The target was a protein from Oceanospirillaceae listed as a glutathione peroxidase, though the sequence used may be just one domain of it.

Target sequence: MSDKPELPNQLSVNPKSKFYAEEYFEHEIGIRLNGKERNDVEEYCISEGWVKISSPVAKDRFGRPMLVKLKGTVEAYYK

The site was built largely from loops, with some helix and strand. It included a hydrophobic patch around Val13, Phe25 and Ile29, acidic residues such as Glu22, Glu28, Asp40 and Glu42, and a loop running from Phe62 to Pro65. The binder was an antibody Fv.

Starting design: VH: EVQLVESGGGLVKPGGSLKLSCAASGFSFGWNYMSWVRQTPEKRLEWVAMINLDGSYSYYPDSVKGRFTISRDNAKNTLYLQMSSLRSEDTAMYYCARQRSTTYIDYWGQGTLVTVSA VL: DIQMTQSPASQSASLGESVTITCLASQTISNEVAWYQQKPGKSPQLLIYAADRLADGVPSRFSGSGSGTKFSFKISSLQAEDFVSYYCQQYLSAYWTFGGGTKLEIK

This is the structural model for those sequences.
């Protein structure tokens, strides 16, 4: 049996998201967008073809960084 | 086997500088927001800095803004806190903390003591 | 800033009793409250998150509740190891604040 669960179609680092699942973050995960490695991905969706990253400038009313969606071909893998 | 091990604390005079380090192991460092939280001699807990996944964002309360800088080196699994213009009220145990996105802390390091005294 | 006013600052109790600790927030929070335990000479440890969710491995005698501005933390059937310090924290804002702490002492 694999000790790494298969990576899901959609995954978020935010425990308030329904796409958060703690078990995946026990392992090093890599994300490529359009073939290029990214280290700033907070959520991805493979089937819809996007990642979300924190805005460097925009914040919500609670001071949390707003998320920006970047579209493209998404690959998720264990490093 | 999550470990967070702080170092770099010590005795420093007011106006001085100190750089703290936190060596992380046993988890995916680059997929976690990280923070520094300090505990004063009166046992109050005070958040002093937070940094996002890749270090592109950092956050500070007004009490330390402009004096403290949080940074991370994900290739070395290390978190840093550069402190300058230190004051006596900065005397505290400084904890490295792993947090879930912008939410709660799920693991605290051992702490490193900083004493600011004439 | 969101202020967290924790009470009581200290509490005496006997083994087997129950105690409740309260944090009052200066503005409305949904459930973004965590509770930490700190044993003497040790760093804090997470007990409760999202106001009422137990962290992994935390005994069921610990519980949390609340919404809005009043949040409660309860220990049922106190054990010897529970006579330590407890802190609440709000994380609704990115600018975290902690309660002042409660030291629980054995009678």
């Amino acid at each position: 049996m694999s000790d790494k669960p298969e990576l899901p179609n959609q995954l978020s680092v935010n425990p308030k998201s329904k796409f958060y699942a703690e078990e995946y973050f026990e392992h090093e995960i890599g994300i490529r967008l359009n073939g290029k490695e990214r280290n700033d991905v907070e959520e991805y969706c493979i089937s819809e073809g996007w990642v979300k990253i924190s805005s460097p400038v925009a914040k919500d009313r609670f001071g949390r960084p707003m998320l920006v969606k970047l579209k493209g071909t998404v690959e998720a893998y264990y490093k | 086997e999550v470990q967070l091990v702080e170092s770099g604390g010590g005795l420093v005079k007011p106006g001085g500088s100190l750089k703290l380090s936190c060596a992380a192991s046993g988890f995916s460092f680059g997929w976690n927001y990280m923070s520094w939280v300090r505990q004063t001699p009166e046992k109050r807990l005070e958040w002093v800095a937070m940094i996002n996944l890749d270090g592109s964002y950092s956050y500070y309360p007004d009490s330390v803004k402009g004096r403290f800088t949080i940074s991370r080196d994900n290739a070395k699994n290390t978190l840093y806190l550069q402190m300058s213009s230190l004051r006596s009220e900065d005397t505290a145990m400084y904890y490295c903390a792993r947090q879930r996105s912008t939410t709660y802390i799920d693991y605290w390091g051992q702490g490193t003591l900083v004493t600011v005294s004439a | 800033d969101i202020q967290m006013t924790q009470s009581p600052a200290s509490q005496s109790a006997s083994l087997g009793e129950s105690v409740t600790i309260t944090c009052l927030a200066s503005q409305t929070i949904s459930n973004e409250v965590a509770w930490y335990q700190q044993k003497p000479g040790k760093s804090p440890q997470l007990l409760i998150y999202a106001a009422d969710r137990l962290a992994d491995g935390v005994p069921s005698r610990f519980s949390g509740s609340g919404s809005g501005t009043k949040f409660s933390f309860k220990i049922s059937s106190l054990q010897a190891e529970d006579f330590v310090s407890y802190y609440c924290q709000q994380y609704l804002s990115a600018y975290w604040t902690f309660g002042g702490g409660t030291k629980l002492e054995i009678k």

Numbering runs sequentially along each chain. Antibody residues always carry VH or VL, and unlabelled residues belong to the target. Each candidate was made from, and compared with, the best design so far, called the reference. Every structure and outcome here came from a prediction model, and nothing was measured in the lab.

The first candidate, VL Ala94Ile, was predicted to bind more tightly than the starting design. In CDR-L3, both residues made a backbone-to-backbone hydrogen bond with Phe62 and rested against Gly63 and Arg64. Isoleucine may have filled that space better, but the contacts did not explain the gain. Elsewhere, VH Asp54 reached Asn39, while VH Tyr57 lost its hydrogen bonds to the target backbone. This became the reference.

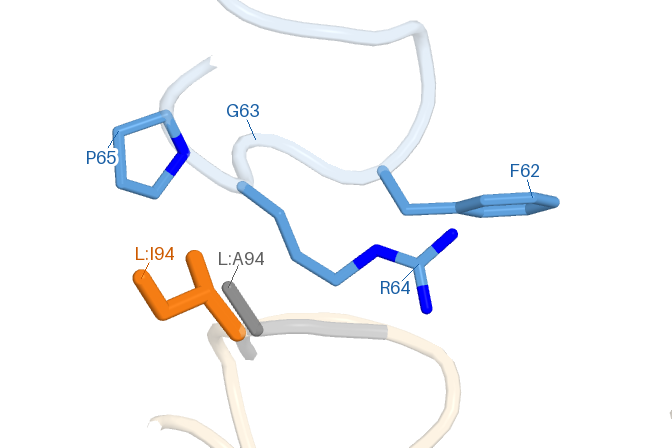
VL Ala94Ile beside Phe62, Gly63, Arg64 and Pro65, with the old side chain in gray, the new one in orange and target residues in blue. Here and below, any dashes link polar atoms that lie close in one sampled model; the discussion ignores those that don't recur across predictions.

VL Leu92Tyr, in the same loop, was predicted to weaken binding. Tyrosine lay against Phe62 as leucine had, and its backbone added a hydrogen bond to Arg64, but VH Tyr33 lost its hydrogen bond to Ser54. The larger ring may have shifted how the antibody sat. Leucine stayed.

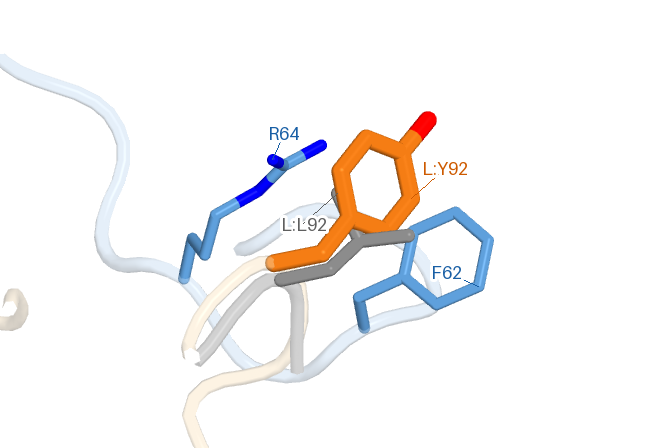
VL Leu92Tyr with Phe62 and Arg64 of the target.

With VH Ser28Gly, the antibody was more likely to bind, by the model. This CDR-H1 serine had touched Phe25 and Glu28 and hydrogen-bonded to Glu28 and the His27 backbone. Glycine kept only the backbone-to-backbone bond with Phe25, while the backbone of VH Gly30 gained a bond to Glu28. Removing the side chain perhaps let the loop settle more comfortably, and the substitution was carried forward.

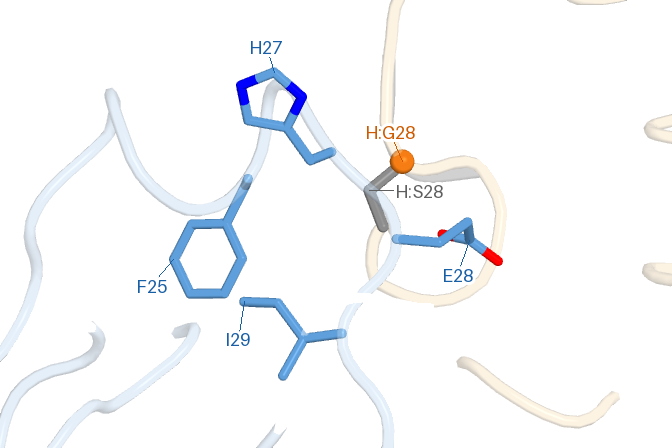
VH Ser28Gly with Phe25, His27, Glu28 and Ile29.

VH Leu53Phe/Thr102Trp was predicted to destabilize the complex severely. In CDR-H2, phenylalanine extended the leucine's contact with Glu42 across Asn39, Asp40 and Val41. In CDR-H3, tryptophan pressed against Arg64 and Pro65, which threonine had only grazed. However, VH Trp31 lost its hydrogen bond to the Ile29 backbone, and VH Ser101 left Asn14. The extra bulk may have displaced existing contacts, though neither substitution could be blamed individually. Both were dropped.

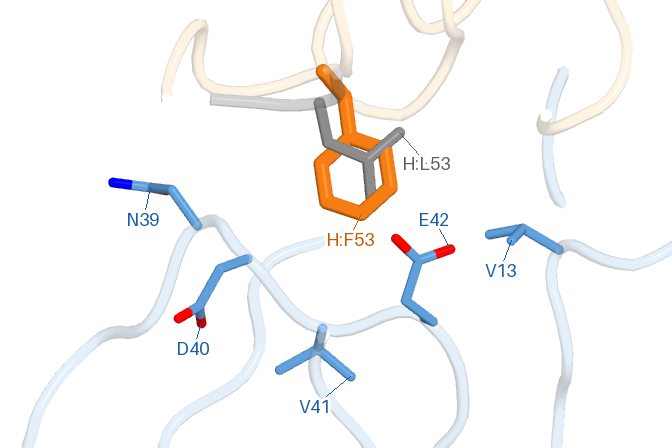
VH Leu53Phe with Val13, Asn39, Asp40, Val41 and Glu42.

The model rated VH Ser101Leu less likely to bind. Leucine kept this CDR-H3 serine's contacts with Val13 and Asn14 and also reached Glu42. Meanwhile, VH Tyr33 and VH Leu53 stopped nestling against Glu42, and VH Trp31 lost Val41. The larger side chain seemed to crowd out its neighbours, so serine was retained.

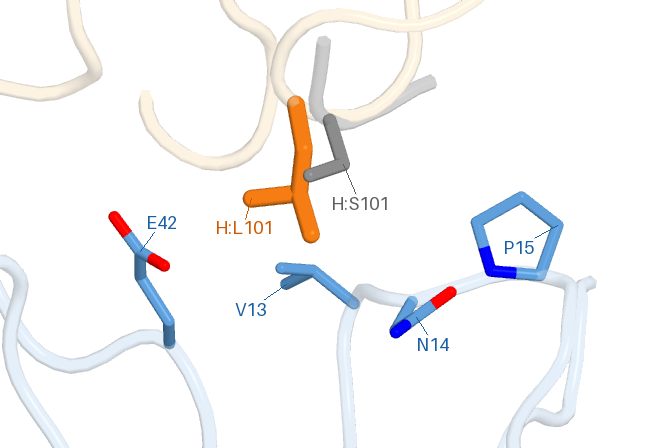
VH Ser101Leu with Val13, Asn14, Pro15 and Glu42.

VH Tyr59Ser left predicted binding about the same. The CDR-H2 tyrosine had merely brushed Gly63 and Pro65, and serine made no lasting contact. VH Tyr57 moved from Ser54 and Pro56 toward Pro65 and the Gly63 backbone, and VH Thr102 met Arg64, which may have compensated. The reference was unchanged.

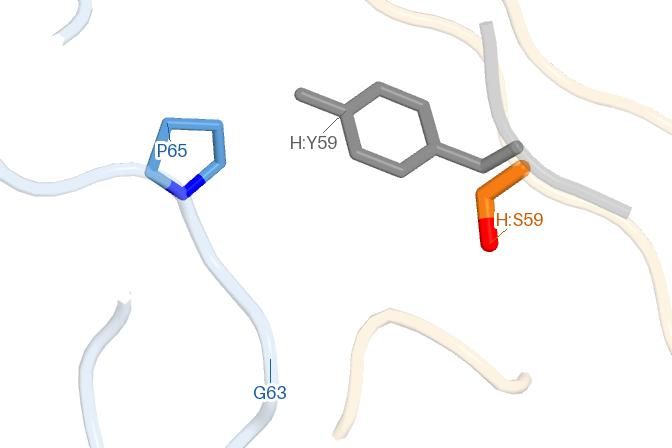
VH Tyr59Ser near Gly63 and Pro65.

VH Gly28Phe was predicted to bind more weakly and was set aside. The backbone bond with Phe25 survived, and the ring added contacts with His27, Glu28 and Ile29. But the backbones of VH Phe29 and VH Gly30 lost their hydrogen bonds to Glu28, and VH Trp31, though it now touched Leu11, lost its bond to Ile29. Together with the serine result, this suggested that the loop's hydrogen bonding mattered more than anything a side chain here could add.

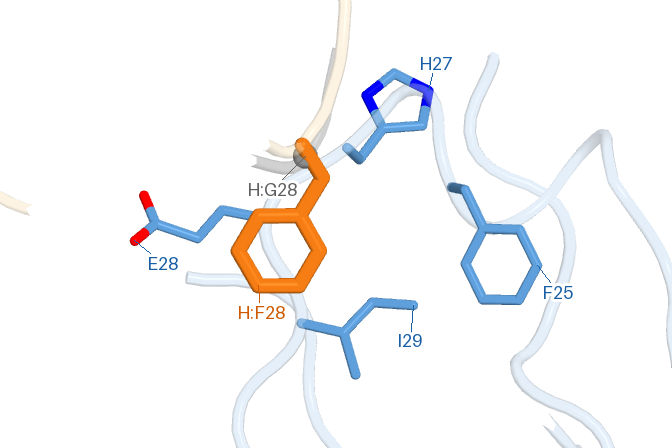
VH Gly28Phe with Phe25, His27, Glu28 and Ile29.

Combining VH Asp54Ser with VL Leu92Met made little difference to predicted binding. Serine stayed against Asn39 and Asp40 while removing a negative charge next to the latter. Methionine kept the Phe62 contact and added a backbone hydrogen bond to Arg64, which also formed a salt bridge with VL Glu32. These changes looked favorable, and the contacts did not show why they brought no gain. Neither substitution was kept.

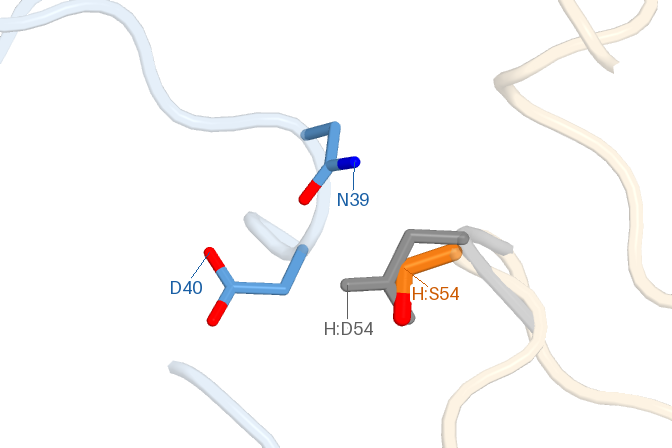
VH Asp54Ser with Asn39 and Asp40.

VH Tyr104Ile together with VL Leu92Arg was predicted to weaken binding. Isoleucine gave up the CDR-H3 tyrosine's faint contact with Pro15, and VH Thr103 lost Pro15 too. Arginine still touched Phe62 but placed a positive charge near Arg61 and Arg64. Either the repulsion or the lost contacts could have outweighed a new salt bridge between VL Glu32 and Arg64. The pair was discarded.

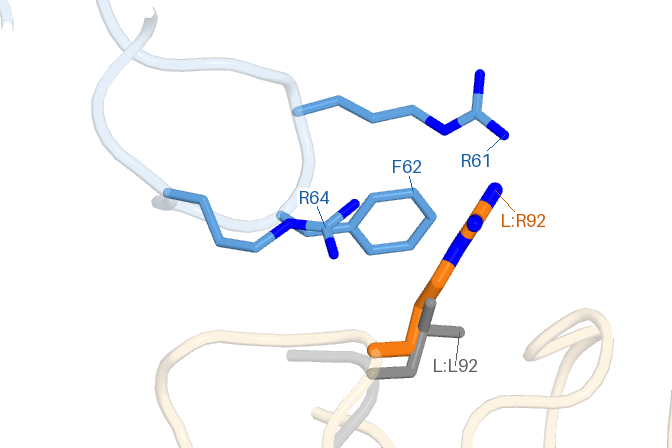
VL Leu92Arg with Arg61, Phe62 and Arg64.

VH Thr102Gln was far less likely to bind, by the model. Glutamine leaned on Arg64, where threonine had lightly touched Arg64 and Pro65, and VH Tyr59 gained contact with Pro65. Nothing in those contacts accounted for so large a drop. Since the candidate with tryptophan here had also fared badly, the position may need a compact residue. Threonine remained.

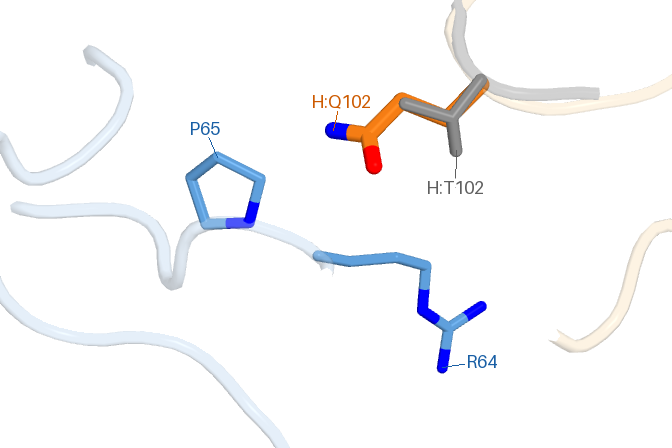
VH Thr102Gln with Arg64 and Pro65.

Pairing VH Trp31Phe with VL Glu32Tyr was predicted to weaken binding sharply. The CDR-H1 tryptophan had covered Val13, Phe25, Ile29, Ile31 and Val41 while hydrogen-bonding to the Ile29 backbone. Phenylalanine, smaller and without a ring NH, lost Ile31, Val41 and that bond. In CDR-L1, tyrosine replaced the salt bridge to Lys16 with an uncharged contact. Both losses were plausible causes, and the reference stood.

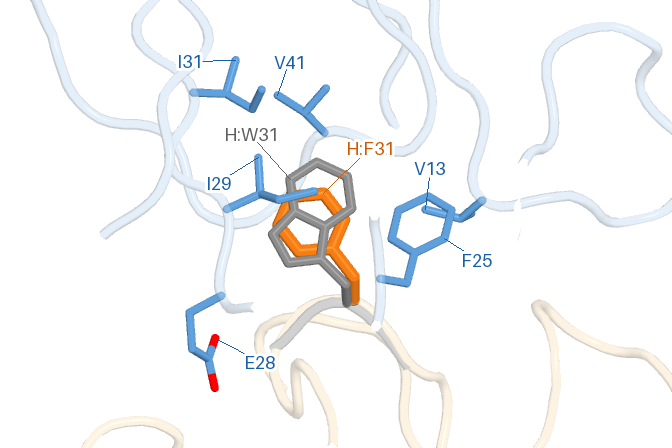
VH Trp31Phe with Val13, Phe25, Glu28, Ile29, Ile31 and Val41.

VH Gly30Ser with VL Leu92Ile was predicted to stabilize the complex. Serine preserved the backbone hydrogen bond to Glu28 and added one through its hydroxyl, a natural partner for a carboxylate. Isoleucine stayed against Phe62 and gained a backbone bond to Arg64. VL Ile2 also reached Phe62, and VL Glu32 paired with Arg64. Similar VL contacts had appeared in the methionine candidate without a gain, so they were no guarantee of improvement. The credit could not be divided, and both substitutions entered the reference.

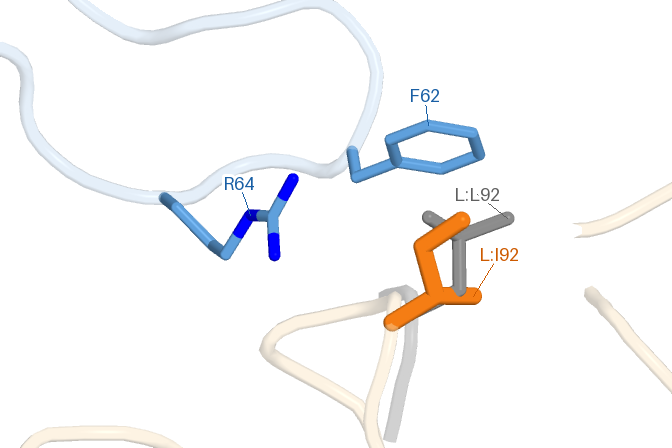
VL Leu92Ile with Phe62 and Arg64.

Predicted binding hardly moved with VL Glu32Asp. Glutamate had lain along Lys16 and formed salt bridges with it and Arg64, whereas the shorter aspartate reached only Lys16. Keeping that charge pair was apparently sufficient. The reference retained glutamate.

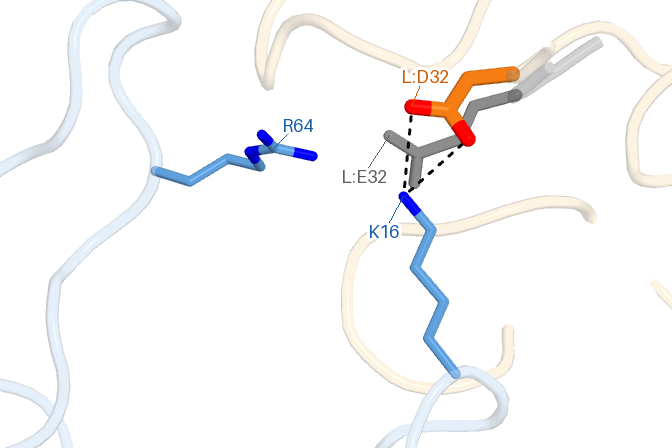
VL Glu32Asp with Lys16 and Arg64.

VH Ser58Thr was also neutral in the model and was not adopted. Neither residue at this CDR-H2 position made steady contact with the target, so the added methyl group presumably had little to act on.

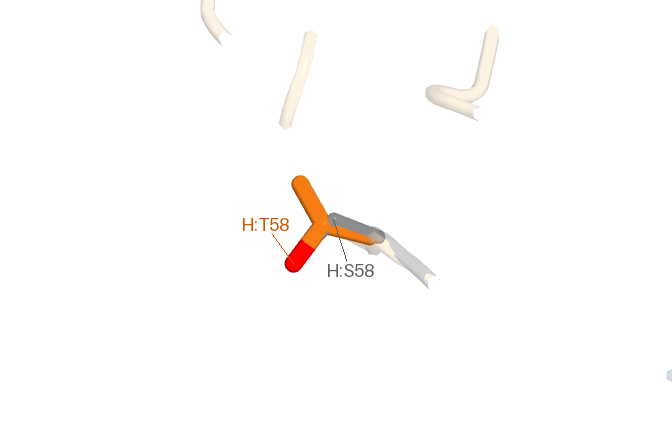
VH Ser58Thr, with no target residue close enough to be drawn.

VH Tyr33Ile was predicted to bind much more weakly. The CDR-H1 tyrosine had rested against Glu42 and hydrogen-bonded to it, while isoleucine, shorter and lacking a hydroxyl, lost touch with the target. VH Trp31 also lost Val41, VH Leu53 lost Glu42 and VH Asp54 lost Asp40. The tyrosine appeared to hold this whole stretch of the interface together, and it stayed.

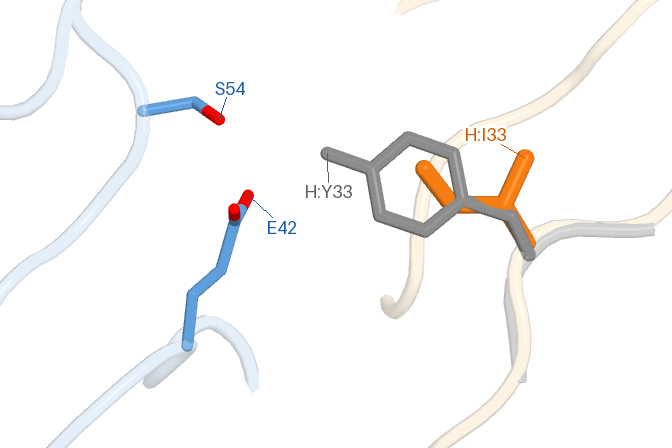
VH Tyr33Ile with Glu42 and Ser54 of the target.

For VH Tyr59Phe, the model saw essentially no change in binding. Phenylalanine settled against Pro65, where tyrosine had skimmed Gly63 and Pro65, and VH Arg100 drew closer to Glu22. As with serine earlier, the result suggested a tolerant position. The substitution was not carried forward.

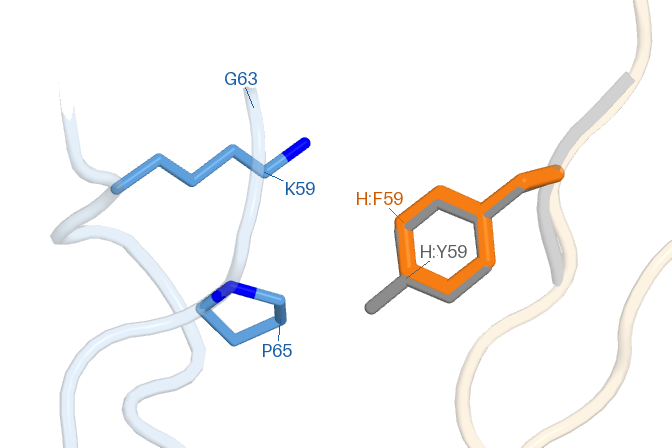
VH Tyr59Phe near Lys59, Gly63 and Pro65 of the target.

A candidate combining VH Tyr57Leu with VL Glu32Asp/Trp96Thr was predicted to strengthen binding. In CDR-H2, leucine traded the tyrosine's contacts with Ser54 and Pro56 for Pro65, whose nonpolar ring suits an aliphatic partner. Aspartate this time bridged both Lys16 and Arg64, and VL position 96 in CDR-L3 made no steady target contact before or after. VH Thr102 gained Arg64, while VL Ile2 lost Phe62 and VL Ser93 lost its bond to that residue's backbone.

Because aspartate alone had been neutral, the gain probably depended on at least one of the other substitutions, perhaps through a better fit around Arg64 and Pro65. All three were carried forward.

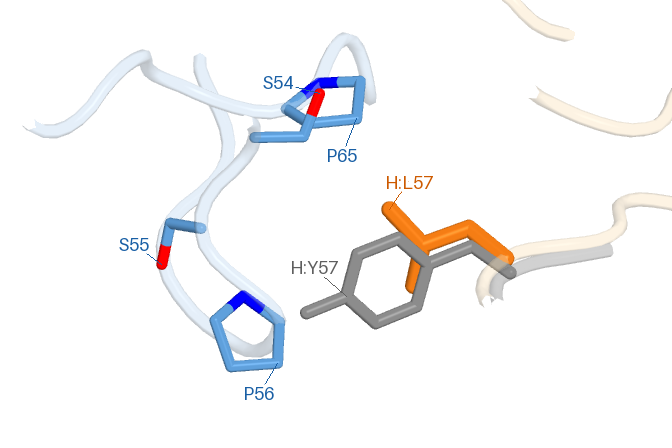
VH Tyr57Leu with Ser54, Ser55, Pro56 and Pro65.

VL Ser93Thr left the complex about as stable as before in the model. Threonine made firmer contact with Phe62 than serine had, but neighbouring VL Ile94 lost its backbone bond with Phe62 and its contact with Gly63. The gain and losses may have cancelled, and serine was kept.

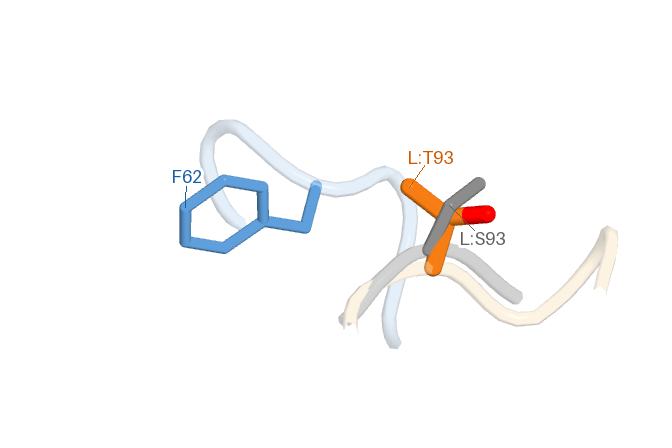
VL Ser93Thr with Phe62.

The best design overall therefore carried VH Ser28Gly/Gly30Ser/Tyr57Leu and VL Glu32Asp/Leu92Ile/Ala94Ile/Trp96Thr. It was predicted to bind far more tightly than the starting design, with a confidently modelled interface.

Final design: VH: EVQLVESGGGLVKPGGSLKLSCAASGFGFSWNYMSWVRQTPEKRLEWVAMINLDGSLSYYPDSVKGRFTISRDNAKNTLYLQMSSLRSEDTAMYYCARQRSTTYIDYWGQGTLVTVSA VL: DIQMTQSPASQSASLGESVTITCLASQTISNDVAWYQQKPGKSPQLLIYAADRLADGVPSRFSGSGSGTKFSFKISSLQAEDFVSYYCQQYISIYTTFGGGTKLEIK

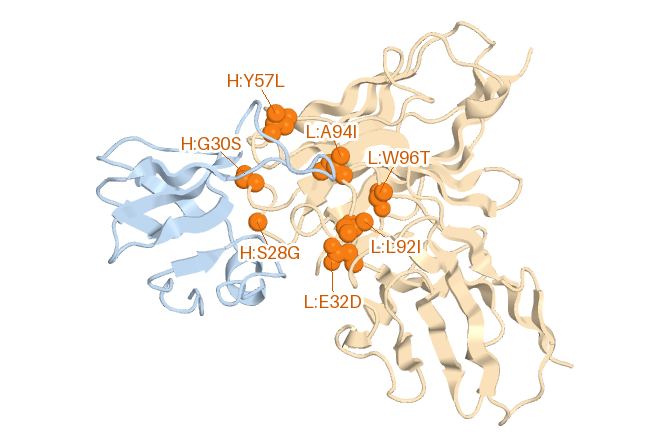
The final complex, with the target in pale blue, the binder in pale orange and side chains that differ from the start as orange spheres.

For this target, the predictions favored an interface anchored by CDR-H1. The clearest case was VH Tyr33, supplying a ring and a hydroxyl to Glu42. VH Trp31 covered the hydrophobic patch and bonded to the Ile29 backbone, although it was only replaced alongside another substitution. Glycine suited VH position 28, with the following backbone and VH Ser30 bonding to Glu28. In CDR-H3, small residues were preferred at VH positions 101 and 102, while VH Arg100, never varied, paired with Glu22.

Around the Phe62 to Pro65 loop, the best predictions came with medium-sized aliphatic side chains: isoleucine at VL positions 92 and 94 and leucine at VH position 57, though only the VL 94 substitution was tested alone. Either acidic residue served at VL position 32, facing Lys16 and Arg64. VH positions 58 and 59 and VL position 93 tolerated the changes tried.

The predictions argued against bulk at VH positions 28, 101 and 102, tyrosine at VL position 92, and probably positive charge near Arg61 and Arg64. Larger side chains often touched more of the target while their neighbours lost contact, and the model favored keeping those neighbouring interactions intact.